Scientist: What is the target?

Colleague: A nuclear transport factor 2 family protein from Actinomycetes, possibly just one domain of it.

Scientist: And the site? We have an 88-residue minibinder, and these are the sequences.

Target: MPDIDELARGYLASWNESDPAARRALVDALWTDDARYADPIVSADGRQAIEDVMATAQRRFPGLVYRPAGKVDAHRHAARLTWELAPPGGPAVIIGLAVLITARDRLHRVYGFLDPVPVPVPVPVALPVGVSTAVPATAPATVPTGTLHQELNVDP

Starting binder: SAEETERKIEEKLAGLSDLQLVTLLAVLNKIAGIPPTEEEAEAAAKHEMSPEDQREALYFAAGLMFKYEVDPYELLAIARKYFRKRRQ

Computed backbone of the complex, before any changes:
Amino acid sequence: MPDIDELARGYLASWNESDPAARRALVDALWTDDARYADPIVSADGRQAIEDVMATAQRRFPGLVYRPAGKVDAHRHAARLTWELAPPGGPAVIIGLAVLITARDRLHRVYGFLDPVPVPVPVPVALPVGVSTAVPATAPATVPTGTLHQELNVDP
Amino acid sequence: SAEETERKIEEKLAGLSDLQLVTLLAVLNKIAGIPPTEEEAEAAAKHEMSPEDQREALYFAAGLMFKYEVDPYELLAIARKYFRKRRQ
């Protein structure tokens, strides 16, 4: 039976799989038959609808791939997976979080969240600071890079 | 049709504030890998685009891309055209 790390790897692999038959095989192997997926953009009930969302996402974000952005953090039947969407070998453009809820050693409920990588604000000529936003700490080299940061106006 | 799709998207863009429209352009520039124009950069410099503003712009962009079956290049082109028109 797959452990949570295998489920998380398979989850991301299914979002990257361009062959419909192979993608459906991944969904069939990794999800329960009554699984649900939801994020701020779409929701899907059942394996066919979930696979359709993955196919649609590939068409809407051509040339981008999903990759893990840290280790999977899990307890009991819940895990969180941080991922990034990026050109192959390039800097991330979207950062995501998926909450994975398991049942019967498969994905049963998945809730997605996503944020853009912060967009830098151009500096006026002759001024030193280039962004009107927060400057995040430089992450370890294995975390998404190529973002410039902004601050102000916000955090929950 | 492409013309009708653009018109429907423009109707959604018309509901955005200046901050929202500028933030949308900035997010789309990043996702599409296309640098901002000088006009877009100047407009962006006048705003405080919080992380929440940028997240909302991403959701708005992704929603349009899914609903109207456009990619980031197509959506950026439409939003860019609207931005220039609105400034006149």
């Amino acid at each position: 039976m797959p452990d949570i790390d295998e489920l998380a790897r398979g989850y991301l692999a299914s979002w990257n799989e361009s062959d419909p038959a192979a993608r459906r095989a991944l969904v069939d192997a990794l999800w329960t038959d009554d699984a649900r997926y939801a994020d701020p953009i779409v929701s899907a009930d059942g394996r066919q609808a979930i696979e359709d969302v993955m196919a649609t996402a590939q068409r809407r974000f051509p040339g981008l791939v999903y990759r893990p952005a840290g280790k999977v953090d899990a307890h009991r039947h819940a895990a969180r997976l941080t991922w990034e969407l990026a050109p192959p070998g390039g800097p991330a453009v979207i950062i995501g979080l998926a909450v994975l809820i398991t049942a019967r050693d498969r994905l049963h409920r998945v809730y997605g969240f996503l944020d853009p990588v912060p967009v830098p604000v151009p500096v006026p000529v002759a001024l030193p600071v280039g962004v009107s936003t927060a400057v995040p700490a430089t992450a370890p080299a294995t975390v998404p890079t190529g973002t410039l940061h902004q601050e102000l106006n916000v955090d929950p | 049709s492409a013309e009708e799709t653009e018109r429907k998207i423009e109707e959604k863009l018309a509901g955005l504030s200046d901050l929202q429209l500028v933030t949308l352009l900035a997010v789309l520039n990043k996702i599409a890998g296309i640098p901002p124009t000088e006009e877009e950069a100047e407009a962006a410099a006048k705003h405080e685009m919080s992380p929440e503003d940028q997240r909302e712009a991403l959701y708005f962009a992704a929603g349009l891309m899914f609903k109207y079956e456009v990619d980031p290049y197509e959506l950026l082109a439409i939003a860019r055209k609207y931005f220039r028109k609105r400034r006149q």

Colleague: The site spans a helix around target Arg60, strands bearing Ile94 and Leu114, and loops containing Ile41 and Val119. The binder meets it mainly with its second and fourth helices. All structures and binding effects here come from a prediction model, not from laboratory measurement.

Scientist: The first round changes the binder by Glu48Gly and Gln54Ile. What happens?

Colleague: The pair is expected to hurt. Gln54, in the fourth helix, hydrogen-bonds to the backbone of target Val119. Isoleucine touches Val119 and Pro116 but has no polar group for that bond, which may explain the loss. The pose also shifts, and the new loop glycine only grazes the target.

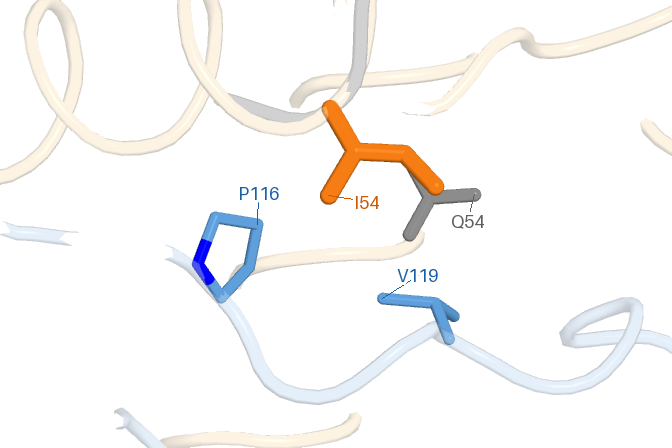
Gln54Ile beside target Pro116 and Val119, with the old side chain gray, the new one orange and target residues blue. These views use one predicted model apiece and draw its polar contacts as dashes; the text follows the consensus of the predictions, so the two can differ.

Scientist: What about Ala44Ser with His47Phe?

Colleague: They are predicted to be harmless, with no gain. Neither original residue has steady target contact. Ser44, in the third helix, brushes target Pro122, while Phe47 in the following loop finds no partner.

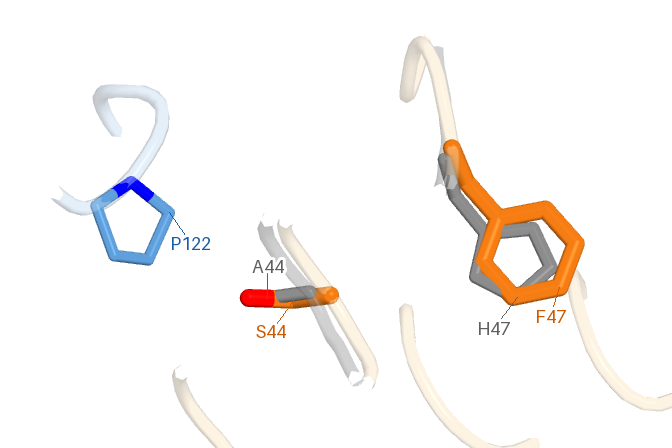
Ala44Ser and His47Phe, with target Pro122.

Scientist: And Ile31Tyr with Ala45Leu?

Colleague: That is predicted to be very damaging, leaving no reliable pose. Ile31, in the second helix, rests against target Phe61 and Ile94, while Ala45 skims Pro122. A large, hydroxyl-bearing ring may fit that hydrophobic patch poorly, but either mutation could be responsible.

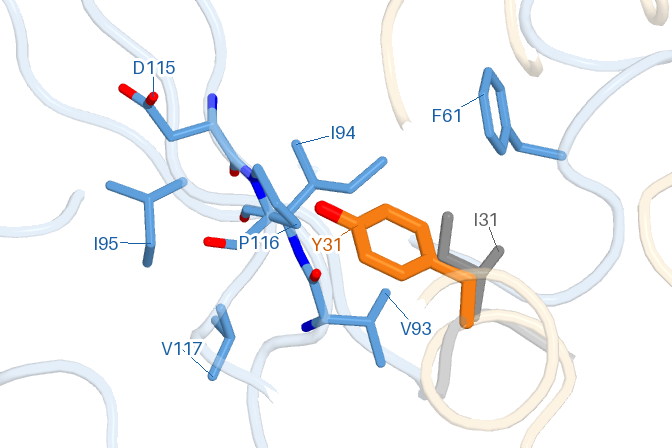
Ile31Tyr overlaid on the earlier pose, near target Phe61, Ile94 and Pro116.

Scientist: Next come Ala62Ile and Phe66Trp, both in the fourth helix.

Colleague: Together they are predicted to boost binding. Ala62 reaches only target Ile41, whereas isoleucine also reaches Phe61. Tryptophan keeps phenylalanine's contacts with target Val42, Thr56, Ala57 and Arg60, gives up Ile41, and adds Phe61 and Val154. The larger side chains plausibly cover more hydrophobic surface, although binder Ile31 loses target Phe61 as the pose moves. Both carry forward into the best design so far.

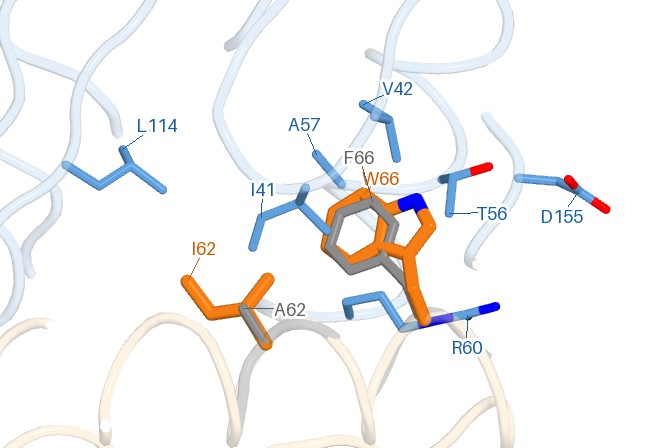
Phe66Trp and Ala62Ile near target Ile41, Val42, Thr56, Ala57 and Arg60.

Scientist: On that design, how do Phe60His and Ile62Tyr fare?

Colleague: They are predicted to be tolerated, but are not kept. Tyr62 retains target Ile41 and Phe61, reaches Leu114 and hydrogen-bonds to Asp39. However, histidine gives up phenylalanine's contact with target Leu148, and binder Tyr59 and Met65 lose some packing. The gains and losses may cancel.

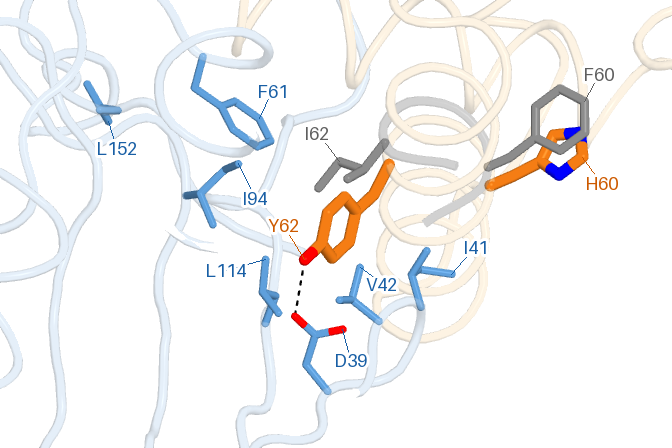
Ile62Tyr and Phe60His, with target Asp39, Ile41, Phe61 and Leu114.

Scientist: What do Leu16Phe and Met65Phe do?

Colleague: That variant is inferior by the score. Like methionine, Phe65 lies against target Arg60 and Phe61 and makes a backbone hydrogen bond to Arg60. Loop position 16 loses a faint touch on target Leu148. The cost may lie in the shifted pose, where binder Tyr59, Lys67 and Pro72 all shed contacts.

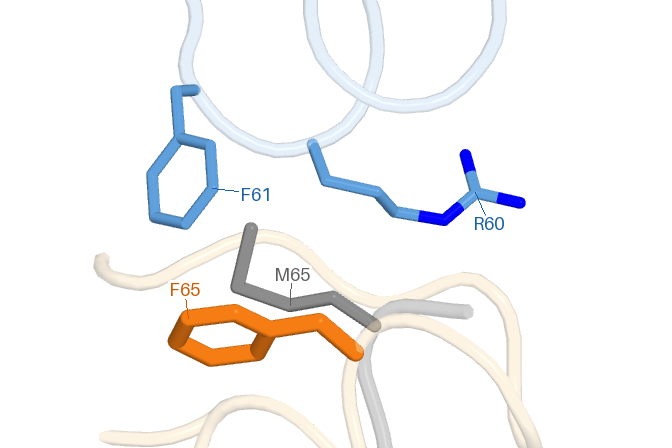
Met65Phe beside target Arg60 and Phe61.

Scientist: How about Lys12Leu with Leu58Thr?

Colleague: They are expected to hurt badly. Leu58, in the fourth helix, sits among target Ile94, Leu114, Asp115 and Pro116. The shorter, more polar threonine only grazes Ile94 and Pro116, probably leaving that space underfilled. Position 12, in the first helix, also loses target Leu152.

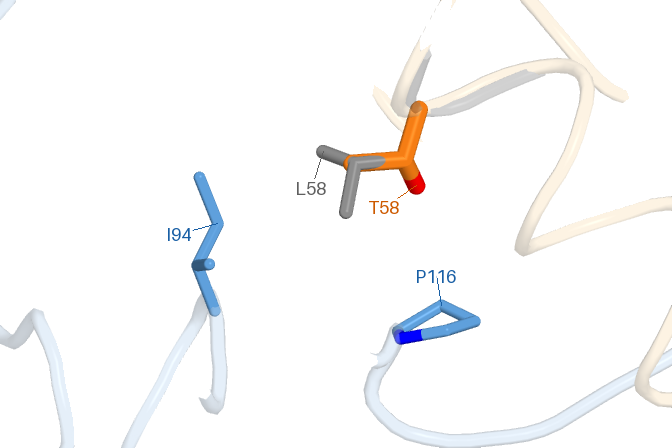
Leu58Thr with target Ile94 and Pro116.

Scientist: And Gln54Lys with Leu58Glu?

Colleague: These are predicted to be severely harmful, and no dependable pose emerges. Glutamate would put a negative charge in leucine's largely hydrophobic site, near target Asp115. Lysine may not reproduce glutamine's bond to target Val119. Either could contribute.

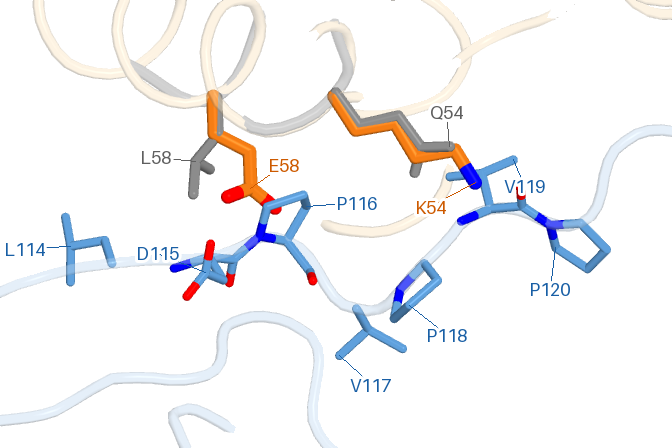
Leu58Glu and Gln54Lys overlaid on the earlier pose, along target Leu114 to Pro120.

Scientist: The next round has Glu56Arg and Phe60Tyr.

Colleague: Little change in binding is predicted. Both sit in the fourth helix, where Glu56 skims the target's tail around Thr147 and Phe60 touches Leu148. Neither replacement has steady contact, suggesting that these tail contacts matter little.

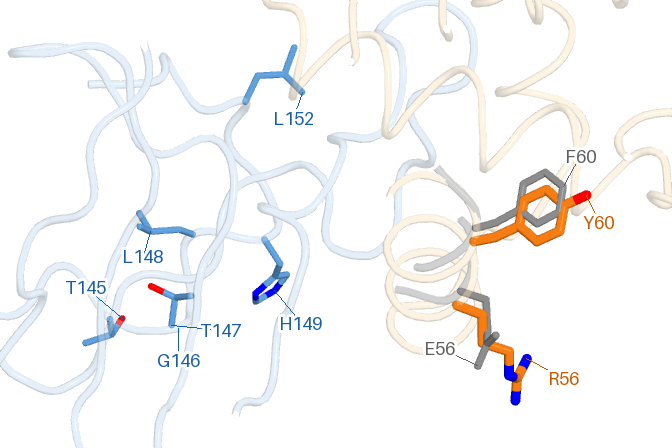
Phe60Tyr and Glu56Arg near target Thr145 to His149 and Leu152.

Scientist: What follows from Ala26Ser and Trp66Tyr?

Colleague: They are predicted to diminish binding. Ser26, in the second helix, still touches target Val119, though binder Gln54 no longer packs there. Tyr66 picks up target Ile41 but loses Ala57, Phe61 and Val154. The smaller ring may cover this surface less well, but serine could share the blame.

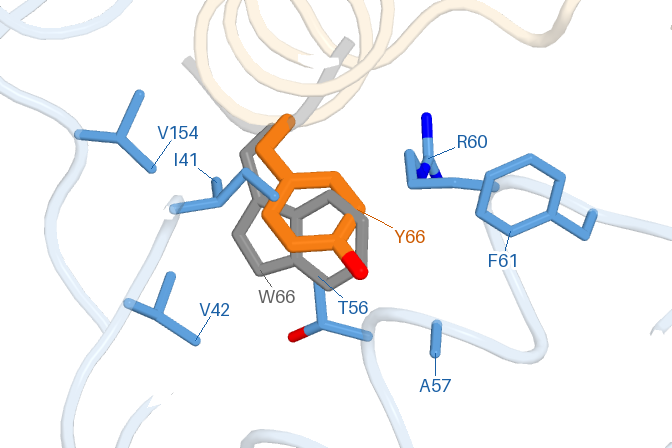
Trp66Tyr among target Ile41, Val42, Thr56, Ala57, Arg60 and Phe61.

Scientist: Suppose we combine Arg55Tyr and Trp66Phe.

Colleague: That is far inferior by the score, with no trustworthy pose. Tyrosine cannot make Arg55's salt bridge to target Asp115, and phenylalanine offers less surface than tryptophan. The starting binder docks with Phe66, so the smaller ring alone seems an incomplete explanation.

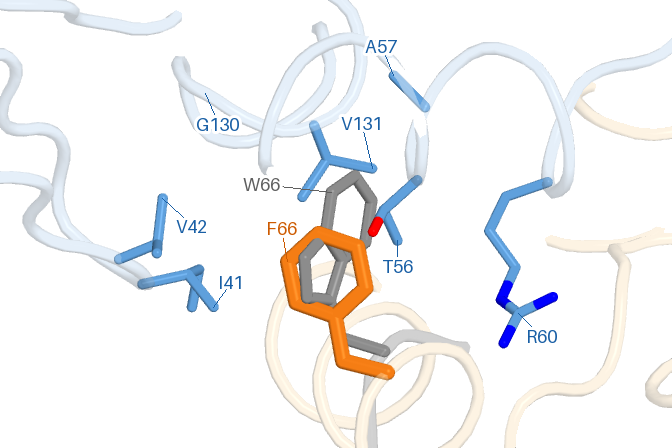
Trp66Phe near target Ile41, Val42, Thr56, Ala57 and Arg60.

Scientist: What about Val27Ile and Ile31Phe, in the second helix?

Colleague: They are predicted to be highly damaging. Ile27 presses more closely on target Pro116, and Phe31 adds target Phe61 and Val93 to its Ile94 contact. Yet the pose shifts, and binder Lys30, Met65 and Pro72 lose packing. Extra bulk here may displace the rest of the interface.

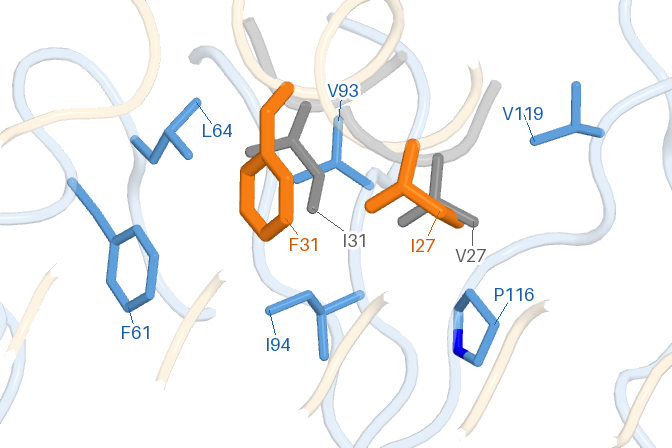
Ile31Phe and Val27Ile near target Phe61, Val93, Ile94 and Pro116.

Scientist: And Glu56Ala with Leu58Phe?

Colleague: Those are predicted to be harmless, though no better. Alanine drops glutamate's faint tail contacts. Phe58 keeps all of leucine's target partners, while a few other binder residues lose packing. Set beside threonine and glutamate, this suggests position 58 needs a sizeable hydrophobic group.

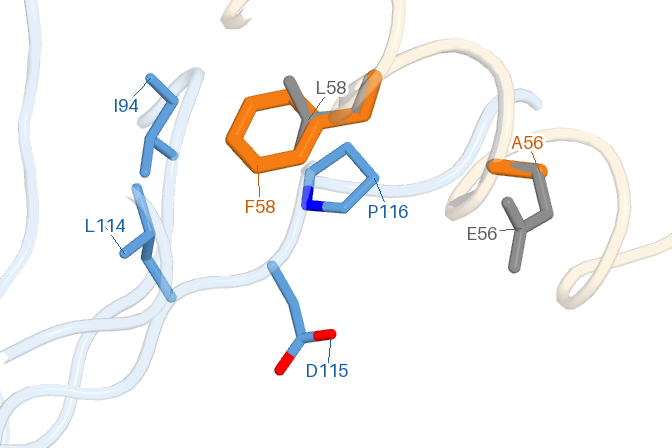
Leu58Phe among target Ile94, Leu114, Asp115 and Pro116.

Scientist: How does Val27Ile do with Ile62Trp?

Colleague: The combination is predicted to diminish binding sharply. Ile27 again leans on target Pro116, and Trp62 adds target Ile94 and Leu114 to isoleucine's partners. Binder Met65 and Lys67 lose packing, but the contacts hardly explain so large a drop. Val27Ile appears in both this setback and the one with Ile31Phe, so it is suspect, though never isolated.

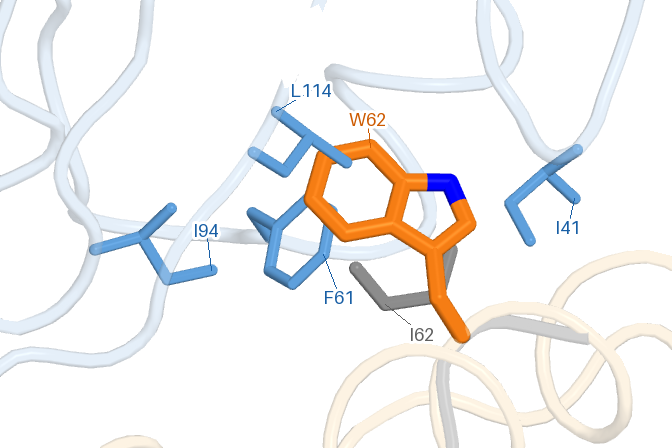
Ile62Trp with target Ile41, Phe61, Ile94 and Leu114.

Scientist: Now Tyr59His and Pro72Val?

Colleague: The pair is predicted to be advantageous. His59 keeps tyrosine's contacts with target Pro40 and Ile41 and its hydrogen bond to the Leu114 backbone, while shedding packing on Leu114 and His149. Val72, in the fifth helix, still touches target Phe61 and gains a backbone-to-backbone hydrogen bond with Arg60. Unlike proline, valine has an amide hydrogen to donate, which may explain that bond. Binder Ile31 also gains target Phe61 and Val93. Neither mutation can take sole credit, and both join the best design so far.

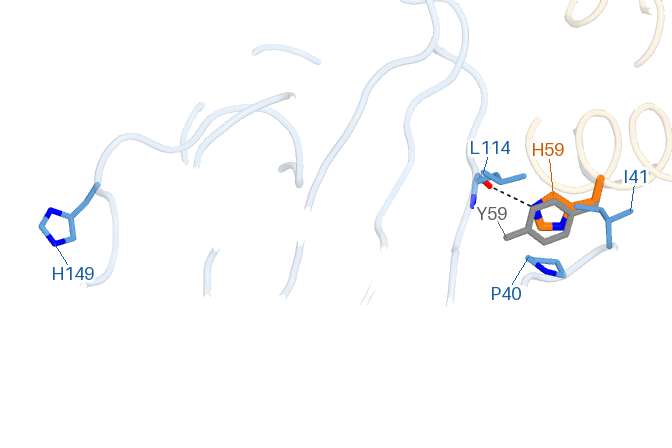
Tyr59His near target Pro40, Ile41, Leu114 and His149.

Scientist: From there, what do Met49Leu and His59Gln do?

Colleague: They are predicted to be tolerated, without improvement. Loop position 49 loses light contacts around target Val119. Gln59 stays against target Pro40 and Ile41 but lacks the bond to Leu114, so that bond appears dispensable here.

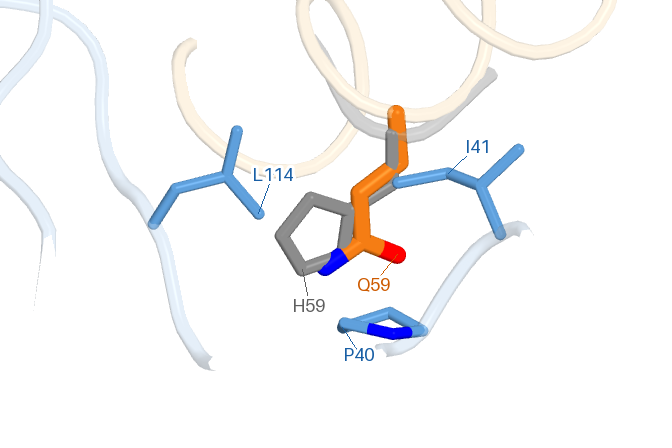
His59Gln beside target Pro40, Ile41 and Leu114.

Scientist: And Ala44Val with Arg55Tyr?

Colleague: That variant is about level by the score and is not kept. Val44 loses alanine's slight touch on target Pro122. Tyr55 trades the Asp115 salt bridge for packing on target Pro116, and binder Met49 and Trp66 gain contacts in the shifted pose. The salt bridge therefore seems replaceable in this setting.

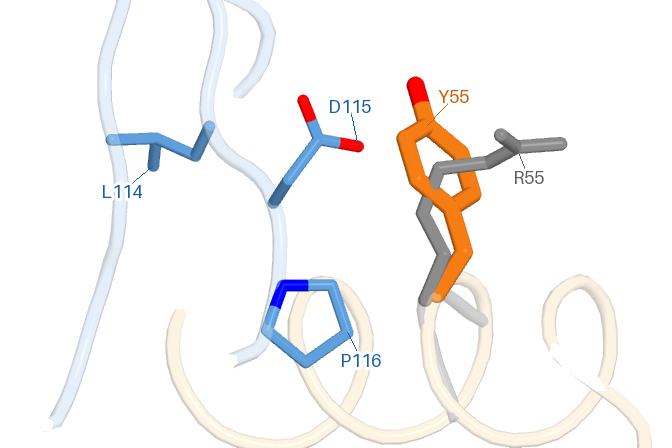
Arg55Tyr near target Leu114, Asp115 and Pro116.

Scientist: What about Arg55Met with Glu69Tyr?

Colleague: They are expected to hurt greatly, with no credible pose. Methionine removes the salt bridge, and tyrosine replaces a loop glutamate that just brushes target Arg60. Since the previous variant manages without that bridge, the old contacts do not settle the cause.

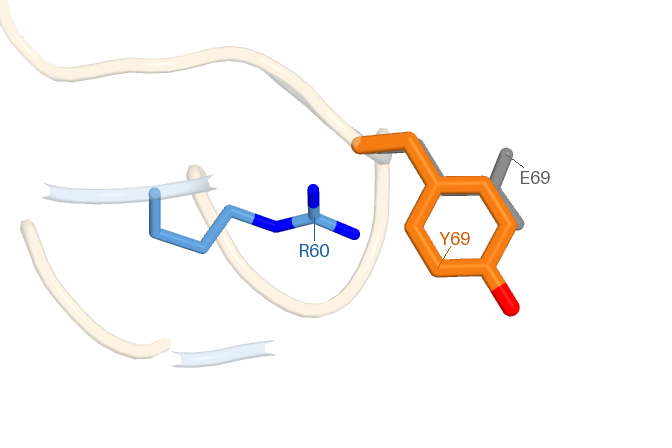
Glu69Tyr overlaid on the earlier pose, beside target Arg60.

Scientist: Which design is best overall?

Colleague: The one carrying Tyr59His, Ala62Ile, Phe66Trp and Pro72Val. It is far superior to the start by the score, and its interface is predicted with confidence.

Final binder: SAEETERKIEEKLAGLSDLQLVTLLAVLNKIAGIPPTEEEAEAAAKHEMSPEDQREALHFAIGLMWKYEVDVYELLAIARKYFRKRRQ

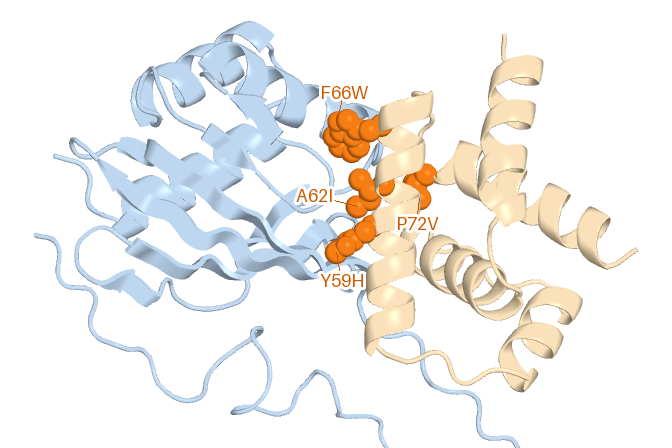
The final complex, with the target pale blue, the binder pale orange and the changed side chains as orange spheres.

Scientist: So what does this target want from a binder?

Colleague: The predictions favor a hydrophobic face on the fourth helix: leucine or phenylalanine at 58 against target Ile94, Leu114 and Pro116, isoleucine at 62 against Ile41 and Phe61, and tryptophan at 66 across Val42, Thr56, Ala57 and Arg60. They also favor hydrogen bonds to the target, from binder Gln54 to the Val119 backbone and from the backbones of Met65 and Val72 to Arg60. Position 59 accepts histidine or glutamine, and Arg55 pairs with target Asp115, though tyrosine can sometimes stand in.

Since mutations come in pairs, the warnings are inferences. The predictions argue against short polar or charged residues at 58, replacing Gln54, shrinking Trp66, and enlarging Val27 or Ile31. More contacts at one position can come with a worse overall fit.